Reshaping a minibinder against a lipocalin-like protein

The target is a lipocalin-like domain-containing protein from Rhodobacterales, and the sequence used here may be one domain of it. The site combines strands bearing aromatic, aliphatic and basic side chains with neighbouring loops.

Target sequence: MHLLAGLTLLALLSFAMPARADISKFIGSYKGSADVLSADGSVQPRDMSVEIGASDKGFTVRWTSTRTRDDGTERSKSYAIRFIPSERKGIYAAAMGRNVFGHDVQLDPMQGEPYVWARLSGDTLSVYSLFVTDEGGYEIQQYDRTLVDEGLRLKFQRLRNGAPLRSVTTVLKRQ

Starting binder, 65 residues: MDYKKIIKKYVKQNHPDLSEKERDDLAERLIPIFKPFVEDENISEEELYEGLENVLSQRFFEDDI

Here is the predicted structure of the unmutated complex.
Amino acid sequence: MHLLAGLTLLALLSFAMPARADISKFIGSYKGSADVLSADGSVQPRDMSVEIGASDKGFTVRWTSTRTRDDGTERSKSYAIRFIPSERKGIYAAAMGRNVFGHDVQLDPMQGEPYVWARLSGDTLSVYSLFVTDEGGYEIQQYDRTLVDEGLRLKFQRLRNGAPLRSVTTVLKRQ
Amino acid sequence: MDYKKIIKKYVKQNHPDLSEKERDDLAERLIPIFKPFVEDENISEEELYEGLENVLSQRFFEDDI
Repeated sequence: MHLLAGLTLLALLSFAMPARADISKFIGSYKGSADVLSADGSVQPRDMSVEIGASDKGFTVRWTSTRTRDDGTERSKSYAIRFIPSERKGIYAAAMGRNVFGHDVQLDPMQGEPYVWARLSGDTLSVYSLFVTDEGGYEIQQYDRTLVDEGLRLKFQRLRNGAPLRSVTTVLKRQ
Repeated sequence: MDYKKIIKKYVKQNHPDLSEKERDDLAERLIPIFKPFVEDENISEEELYEGLENVLSQRFFEDDI
């Protein structure tokens, strides 16, 4: 009942506390709106939503962005990316489907396709996208969603070669 | 399941803003990505649709926020 029982309990507790448990505070549905600022000075309003859900080995981020065009029509786009734990603490790889695929199935940033990952650090969930441009530089997008009392504060930036192209800051209210 | 047909139909339905050539090129790019999952791991149609949404979300989310 001595050291062996204590080691068994600690081992069970260690196995019961995976990095996926940290996502629990983010799980939910959130909605808001903001102005998207572009490098040319233009401003475009967006209605935005995000749904963060647990999955078997990680989590899914689903989001929708809706804009109203100049002629009064609306354009809405929805995205859903599944993230699974990597070998590195707090870093998640974008995955294929519902399981962990062991193949080289990620998009190729050297072909101008984005490489996508997520980072969970403290109260902030970040989603990143990076690719090599046709000119040989890079673009990166970063979505920081930080827990606040009302829901999630979104800070988004899109950069090309370090220069800002587009940004958003808003609060997505918990639903 | 006929996953190549599913992929081509999905691209046509979900990316109507692309030209026909761009949609054909995209489908040809996606087929080898999903081949091992369909043929070796026997994923369901539901899993194929979720994978397509996932991959295409990674590919195209740049302009909508």

All structures and binding outcomes here are computed predictions, not measurements. Each round makes one or more replacements in the parent sequence, the best binder so far, and is judged against it.

Round 1. Binder Q58, in helix 3, rests against target I81, A94 and V116. Can you tell whether Q58L improves or worsens predicted binding?

Result: It worsens it, and Q58 stays. The variant has no reliable bound arrangement, so contacts cannot explain the loss. Glutamine's polar tip may matter despite its nonpolar neighbours.

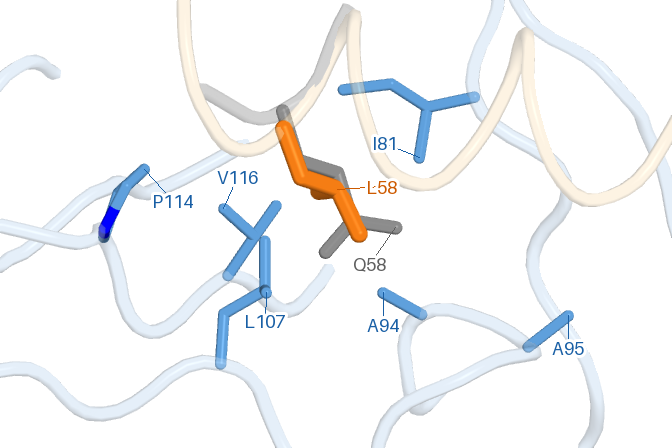
Q58L near target I81, A94 and V116, with the old side chain gray, the new one orange and target residues blue. Here and below, any dashes link polar atoms that lie close in one sampled model; the text counts only contacts that most of the models share.

Round 2. Binder F61, in helix 3, sits among target W63, Y79, I81, V116, S129 and Y143. True or false: with F61Y, the binder is predicted to bind less well than the parent sequence?

Result: True, so F61 stays. The binder can no longer be placed with confidence. Tyrosine adds a hydroxyl, for which this largely hydrophobic pocket may lack room.

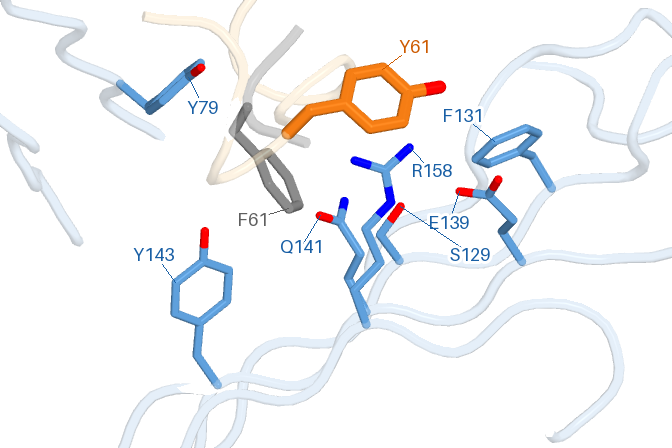
F61Y with target Y79, S129, F131, Q141 and Y143.

Round 3. Binder S57, in helix 3, lies against target Y79, A80 and I81 and hydrogen bonds to the A80 backbone. S57I: keep or toss, going by predicted binding?

Result: Toss; predicted binding is far worse, with no dependable pose. Isoleucine removes the hydroxyl and probably crowds the target strand.

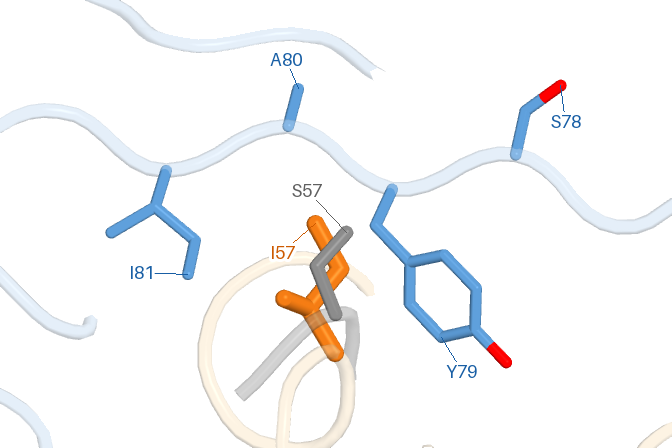
S57I beside target S78, Y79, A80 and I81.

Round 4. Binder F37, in helix 2, touches target M96, H103 and V105. Does F37M improve or worsen modelled binding?

Result: It improves it, and M37 enters the parent sequence. Methionine lies against target loop residue G97. Binder Q58, D64 and I65 gain hydrogen bonds to target A95, W63 and R166 respectively, while binder F34 loses target M96. A flexible side chain may fit this loop better than a ring, letting the binder settle.

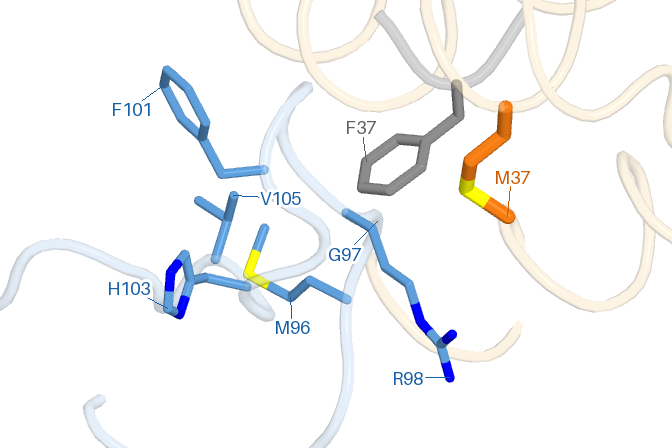
F37M with target M96, G97, H103 and V105.

Round 5. In helix 3, binder V55 touches target M96. Binder D64 rests on target Y79 and hydrogen bonds to W63, S65 and Y143, and through its backbone to R46. True or false: V55I with D64E weakens predicted binding?

Result: True, and neither is kept. I55 only grazes target L107. E64 contacts target S65, K77 and Y79 but loses the bonds to R46, W63 and Y143. Either larger side chain could be the poor fit.

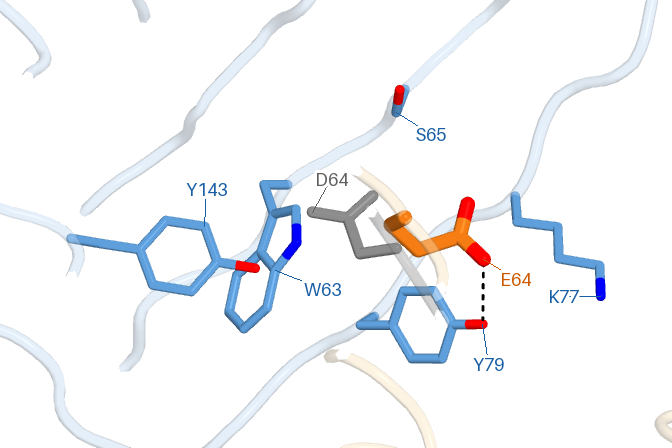
D64E among target W63, S65, K77, Y79 and Y143.

Round 6. Binder F61 now contacts target W63, Y79, I81, V116, V127, S129 and Y143. F61I: keep or toss, for predicted binding?

Result: Keep; predicted binding improves, and I61 is carried forward. It nestles against target W63, P114, V116, S129 and Y143, and its backbone hydrogen bonds to Q141. Taken with F61Y, this suggests that the pocket prefers a compact hydrophobic group to an aromatic ring.

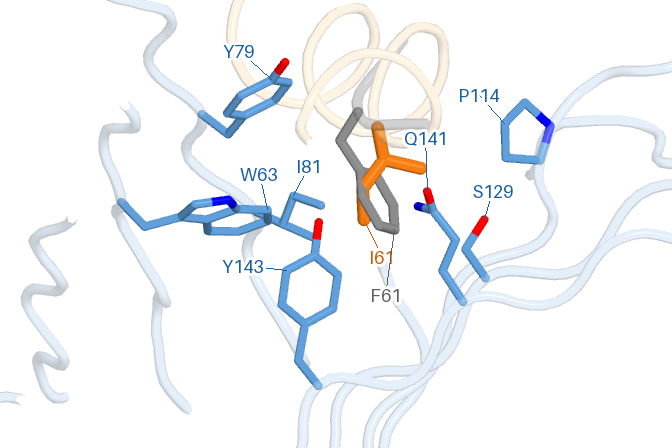
F61I with target W63, P114, S129, Q141 and Y143.

Round 7. Binder E53, in helix 3, forms a salt bridge with target R62 and leans on A80. Is E53D expected to improve or worsen binding?

Result: It worsens predicted binding greatly, so E53 stays. Aspartate loses the salt bridge and scarcely reaches target A80. The charge is unchanged, so the likely problem is a side chain one carbon too short.

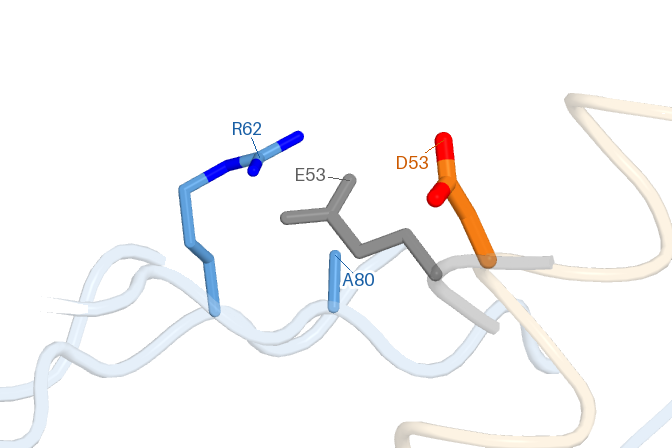
E53D with target R62 and A80.

Round 8. Binder D64 lies on target Y79, hydrogen bonds to W63 and Y143, and uses its backbone to bond to R46 and Y79. True or false: with D64S, modelled binding falls below that of the parent sequence?

Result: False; it is about the same, and D64 stays. Serine keeps the bonds to target W63 and Y143 and touches W63 and Y79. Binder I65 gains target M48 and Y143, while binder I33 loses target M96. Since glutamate lost those bonds, a short polar group may matter more than charge.

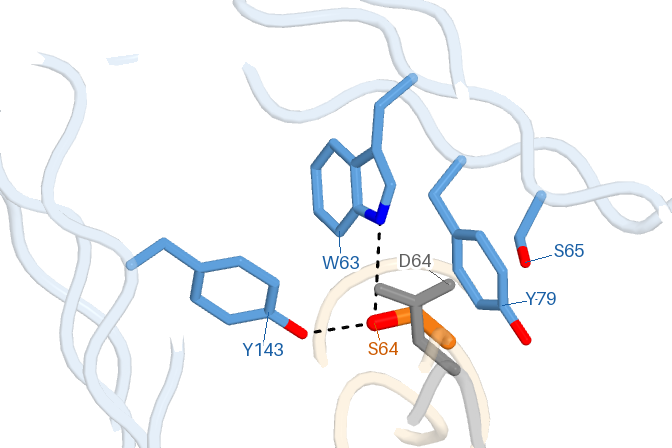
D64S with target W63, S65, Y79 and Y143.

Round 9. Binder E62, in helix 3, hydrogen bonds through its backbone to target R158. E62I: keep or toss, on computed binding?

Result: Toss; computed binding is much worse. Isoleucine retains that bond and adds packing against target P114 and F131, while binder I33 loses target M96. These contacts do not readily explain so large a drop, and added packing evidently guarantees no benefit.

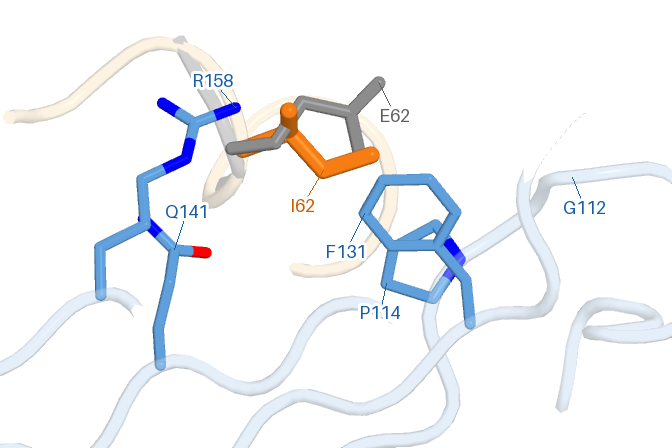
E62I near target P114, F131, Q141 and R158.

Round 10. Binder S57 still sits against target Y79, A80 and I81, bonded to the A80 backbone. Can you tell whether S57V improves or worsens predicted binding?

Result: It worsens it sharply, and S57 stays. No trustworthy complex emerges. Valine is smaller than isoleucine, but it too branches near the backbone and lacks a hydroxyl, so it probably shares the same drawbacks.

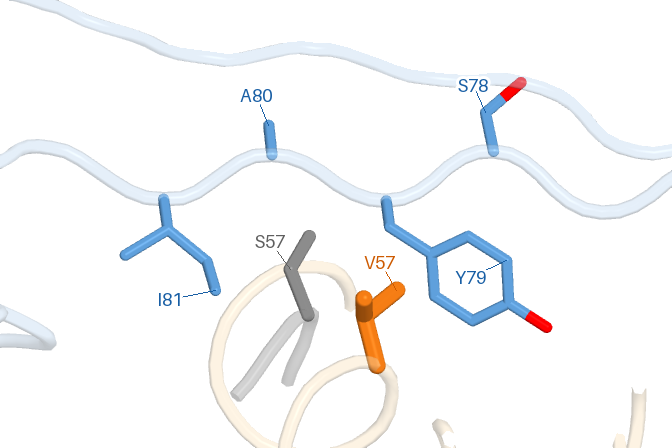
S57V beside target Y79, A80 and I81.

Round 11. Binder V55 touches target M96, and binder S57 meets the target strand from Y79 to I81. True or false: V55A with S57E is predicted to weaken binding?

Result: True, by a wide margin, and both are dropped. The binder's placement is uncertain. The replacements cannot be separated, although trouble with a large glutamate would agree with the earlier results at position 57.

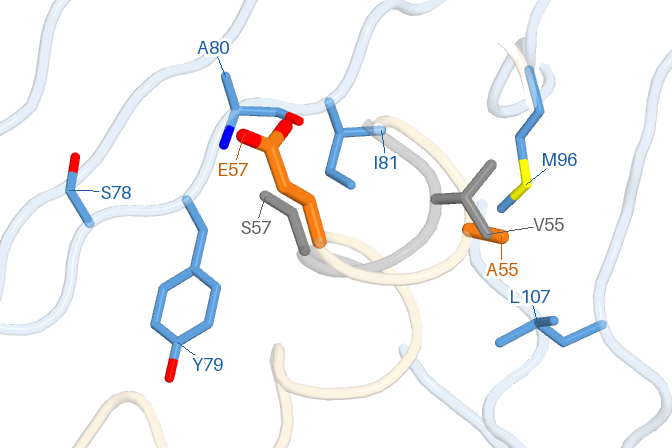
S57E and V55A with target Y79, A80, I81, M96 and L107.

Round 12. Binder F60, in helix 3, only brushes target Y79. F60I: keep or toss, judging by modelled binding?

Result: Toss; modelled binding falls steeply, and no convincing pose is found. The light target contact does not account for this. The ring may instead support the binder's own structure.

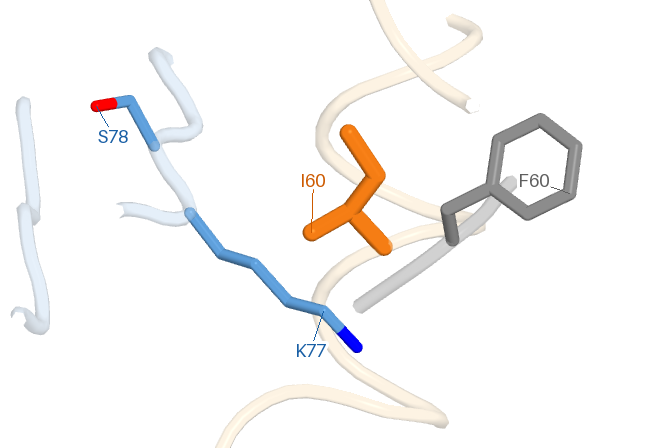
F60I near target K77 and S78.

Round 13. In helix 2, binder I33 touches target M96 and V105, and binder M37 touches target G97. Do I33L and M37D together improve or worsen predicted binding?

Result: They improve it, and both join the parent sequence. L33 rests on target V105 and Q106. D37 lies against target G97 and R98 and hydrogen bonds to the backbone of R98 and N99, while binder E47 gains packing against target R98. A carboxylate suits exposed backbone NH groups in a loop, which may explain the gain, but neither replacement can take sole credit.

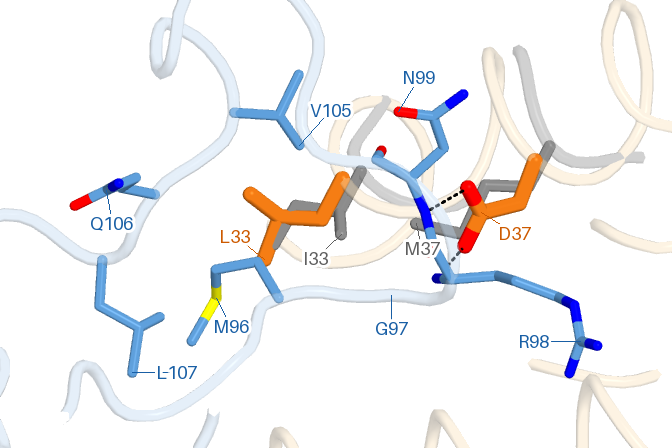
M37D and I33L with target G97, R98, N99, V105 and Q106.

Round 14. Binder loop residue D17 forms a salt bridge with target R75, and binder R59, in helix 3, lies against target E113. True or false: D17E with R59L lowers expected binding?

Result: True, so the parent sequence stands. E17 finds no stable target contact, and L59 touches target L107 and E113. Binder F34 and E62 gain packing, but binder D37 loses its hold on target G97 and R98. That loss or the missing salt bridge could be responsible.

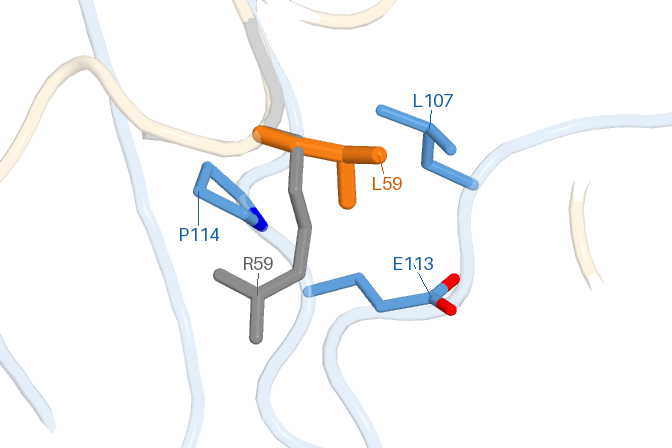
R59L with target L107, E113 and P114.

Round 15. The backbone of binder E62 now hydrogen bonds to target Q141 and R158. E62G: keep or toss, for predicted binding?

Result: Either; predicted binding is about the same, and E62 stays. Glycine's backbone bonds to target Y143 and R158, with gains and losses elsewhere. This position seems to work through its backbone, so the trouble with isoleucine may have been its branched, nonpolar bulk rather than the loss of charge.

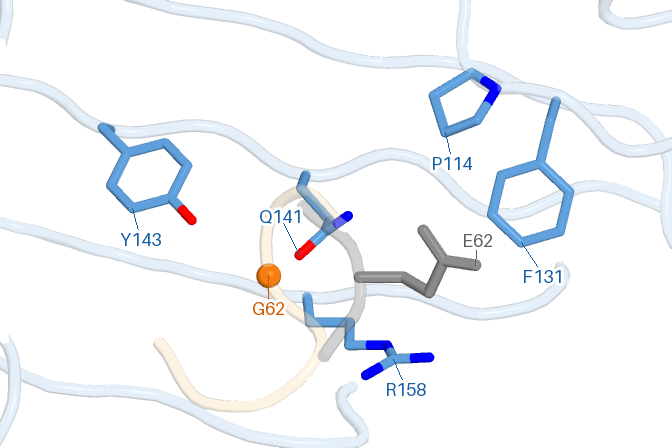
E62G with target Q141, Y143 and R158.

Round 16. Binder D37 touches target G97 and R98 and bonds to the R98 and N99 backbone. Does D37F improve or worsen computed binding?

Result: It worsens it, and D37 stays. The restored phenylalanine touches only target V105. Binder R29 loses its bond to target Q106, and binder I61 loses target V116. As in round 4, engaging the loop around target G97 appears more useful than placing a ring on V105.

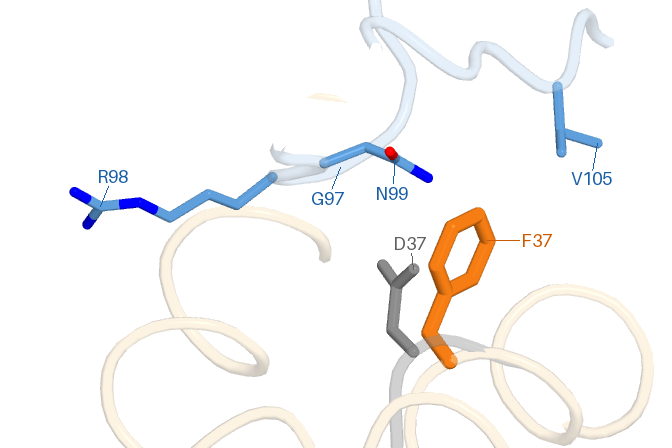
D37F with target G97, R98, N99 and V105.

Round 17. Binder Q58 contacts target I81, A94 and V116 and hydrogen bonds to the A95 backbone. True or false: with Q58D, the binder is expected to bind less well?

Result: True, far less well, and Q58 stays. No bound pose is reliable. Aspartate probably falls short of target A95 and puts a charge in nonpolar surroundings.

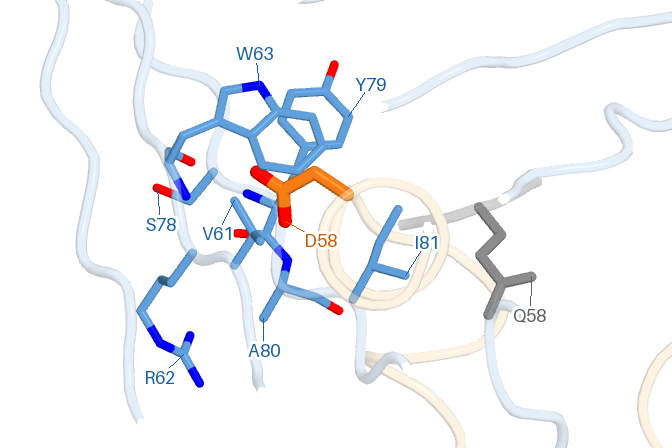
Q58D laid onto the earlier design's pose, with target W63, Y79, A80 and I81.

Round 18. Binder Q58 retains its contacts with target I81, A94, A95 and V116, and binder R59 touches target E113. Q58I with R59L: keep or toss, on predicted binding?

Result: Toss; predicted binding is far worse. I58 meets target I81, L107, P114 and V116 but cannot make the A95 bond, and L59 touches target L107 and E113. Binder I43 gains target F101, while binder D37 loses target G97 and R98, as in round 14, which also includes R59L. Both replacements may contribute.

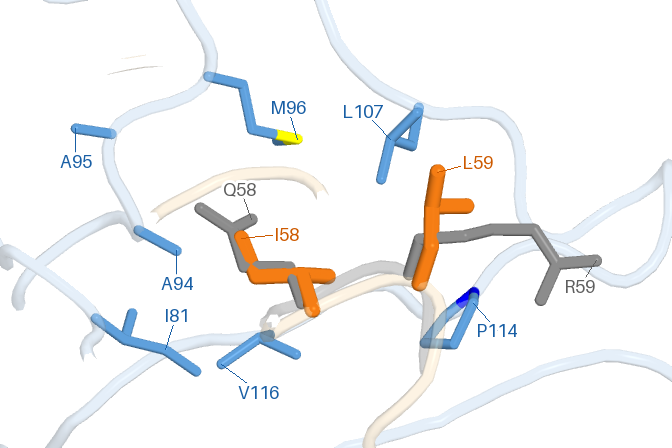
Q58I and R59L with target I81, A95, L107, P114 and V116.

Round 19. Binder D64 still rests on target Y79 and bonds to R46, W63, Y79 and Y143. With L33 and D37 now in the parent sequence, does D64S improve or worsen predicted binding?

Result: Neither; it looks neutral, and D64 stays. Serine again preserves the bonds to target W63 and Y143, which probably accounts for the tolerance. Binder I65 shifts its packing from target R166 and V168 to M48 and Y143, and binder E62 loses its bond to target Q141.

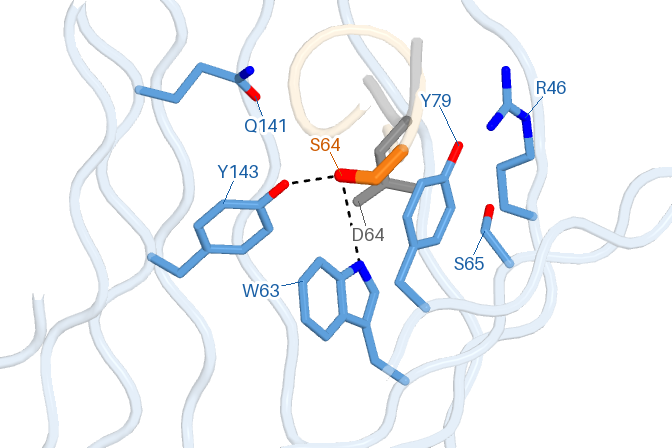
D64S among target R46, W63, Y79, Q141 and Y143.

The best design comes from round 13. It carries I33L, F37D and F61I relative to the start and is predicted to bind far better, with a confidently modelled interface.

Final sequence: MDYKKIIKKYVKQNHPDLSEKERDDLAERLIPLFKPDVEDENISEEELYEGLENVLSQRFIEDDI

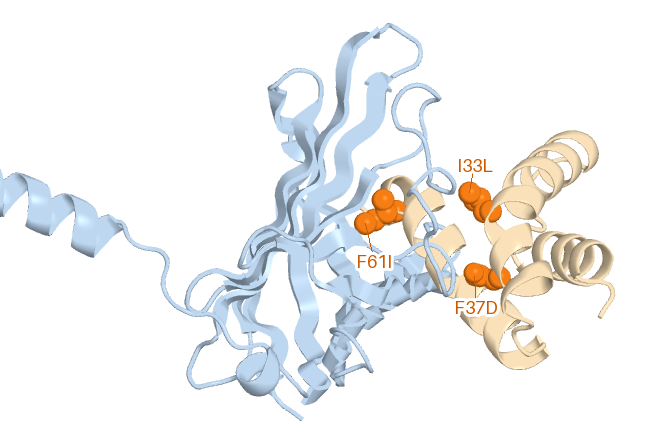
The whole final complex, with the target pale blue, the binder pale orange and side chains that differ from the start as orange spheres.

The predictions favor a binder whose helix 3 fits closely against the target strands. They favor a glutamate at binder position 53, long enough to reach target R62, and a small serine at 57 that bonds to the target A80 backbone. Position 58 does best with glutamine, which combines packing with a bond to target A95, and 61 with a compact hydrophobe such as isoleucine. Binder F60 is worth retaining despite its slight contact. Position 64 accepts aspartate or serine, both bonding to target W63 and Y143, and 62 accepts glutamate or glycine. On helix 2, the favored pairing is leucine at 33 with an aspartate at 37 that engages the backbone of target R98 and N99.

The predictions argue against aromatic rings at binder positions 37 and 61, a shorter acid at 53, larger side chains at 57, aliphatic residues or aspartate at 58, and isoleucine at 60 or 62. V55I with D64E and D17E with R59L are also disfavored, though that evidence applies only to the pairs.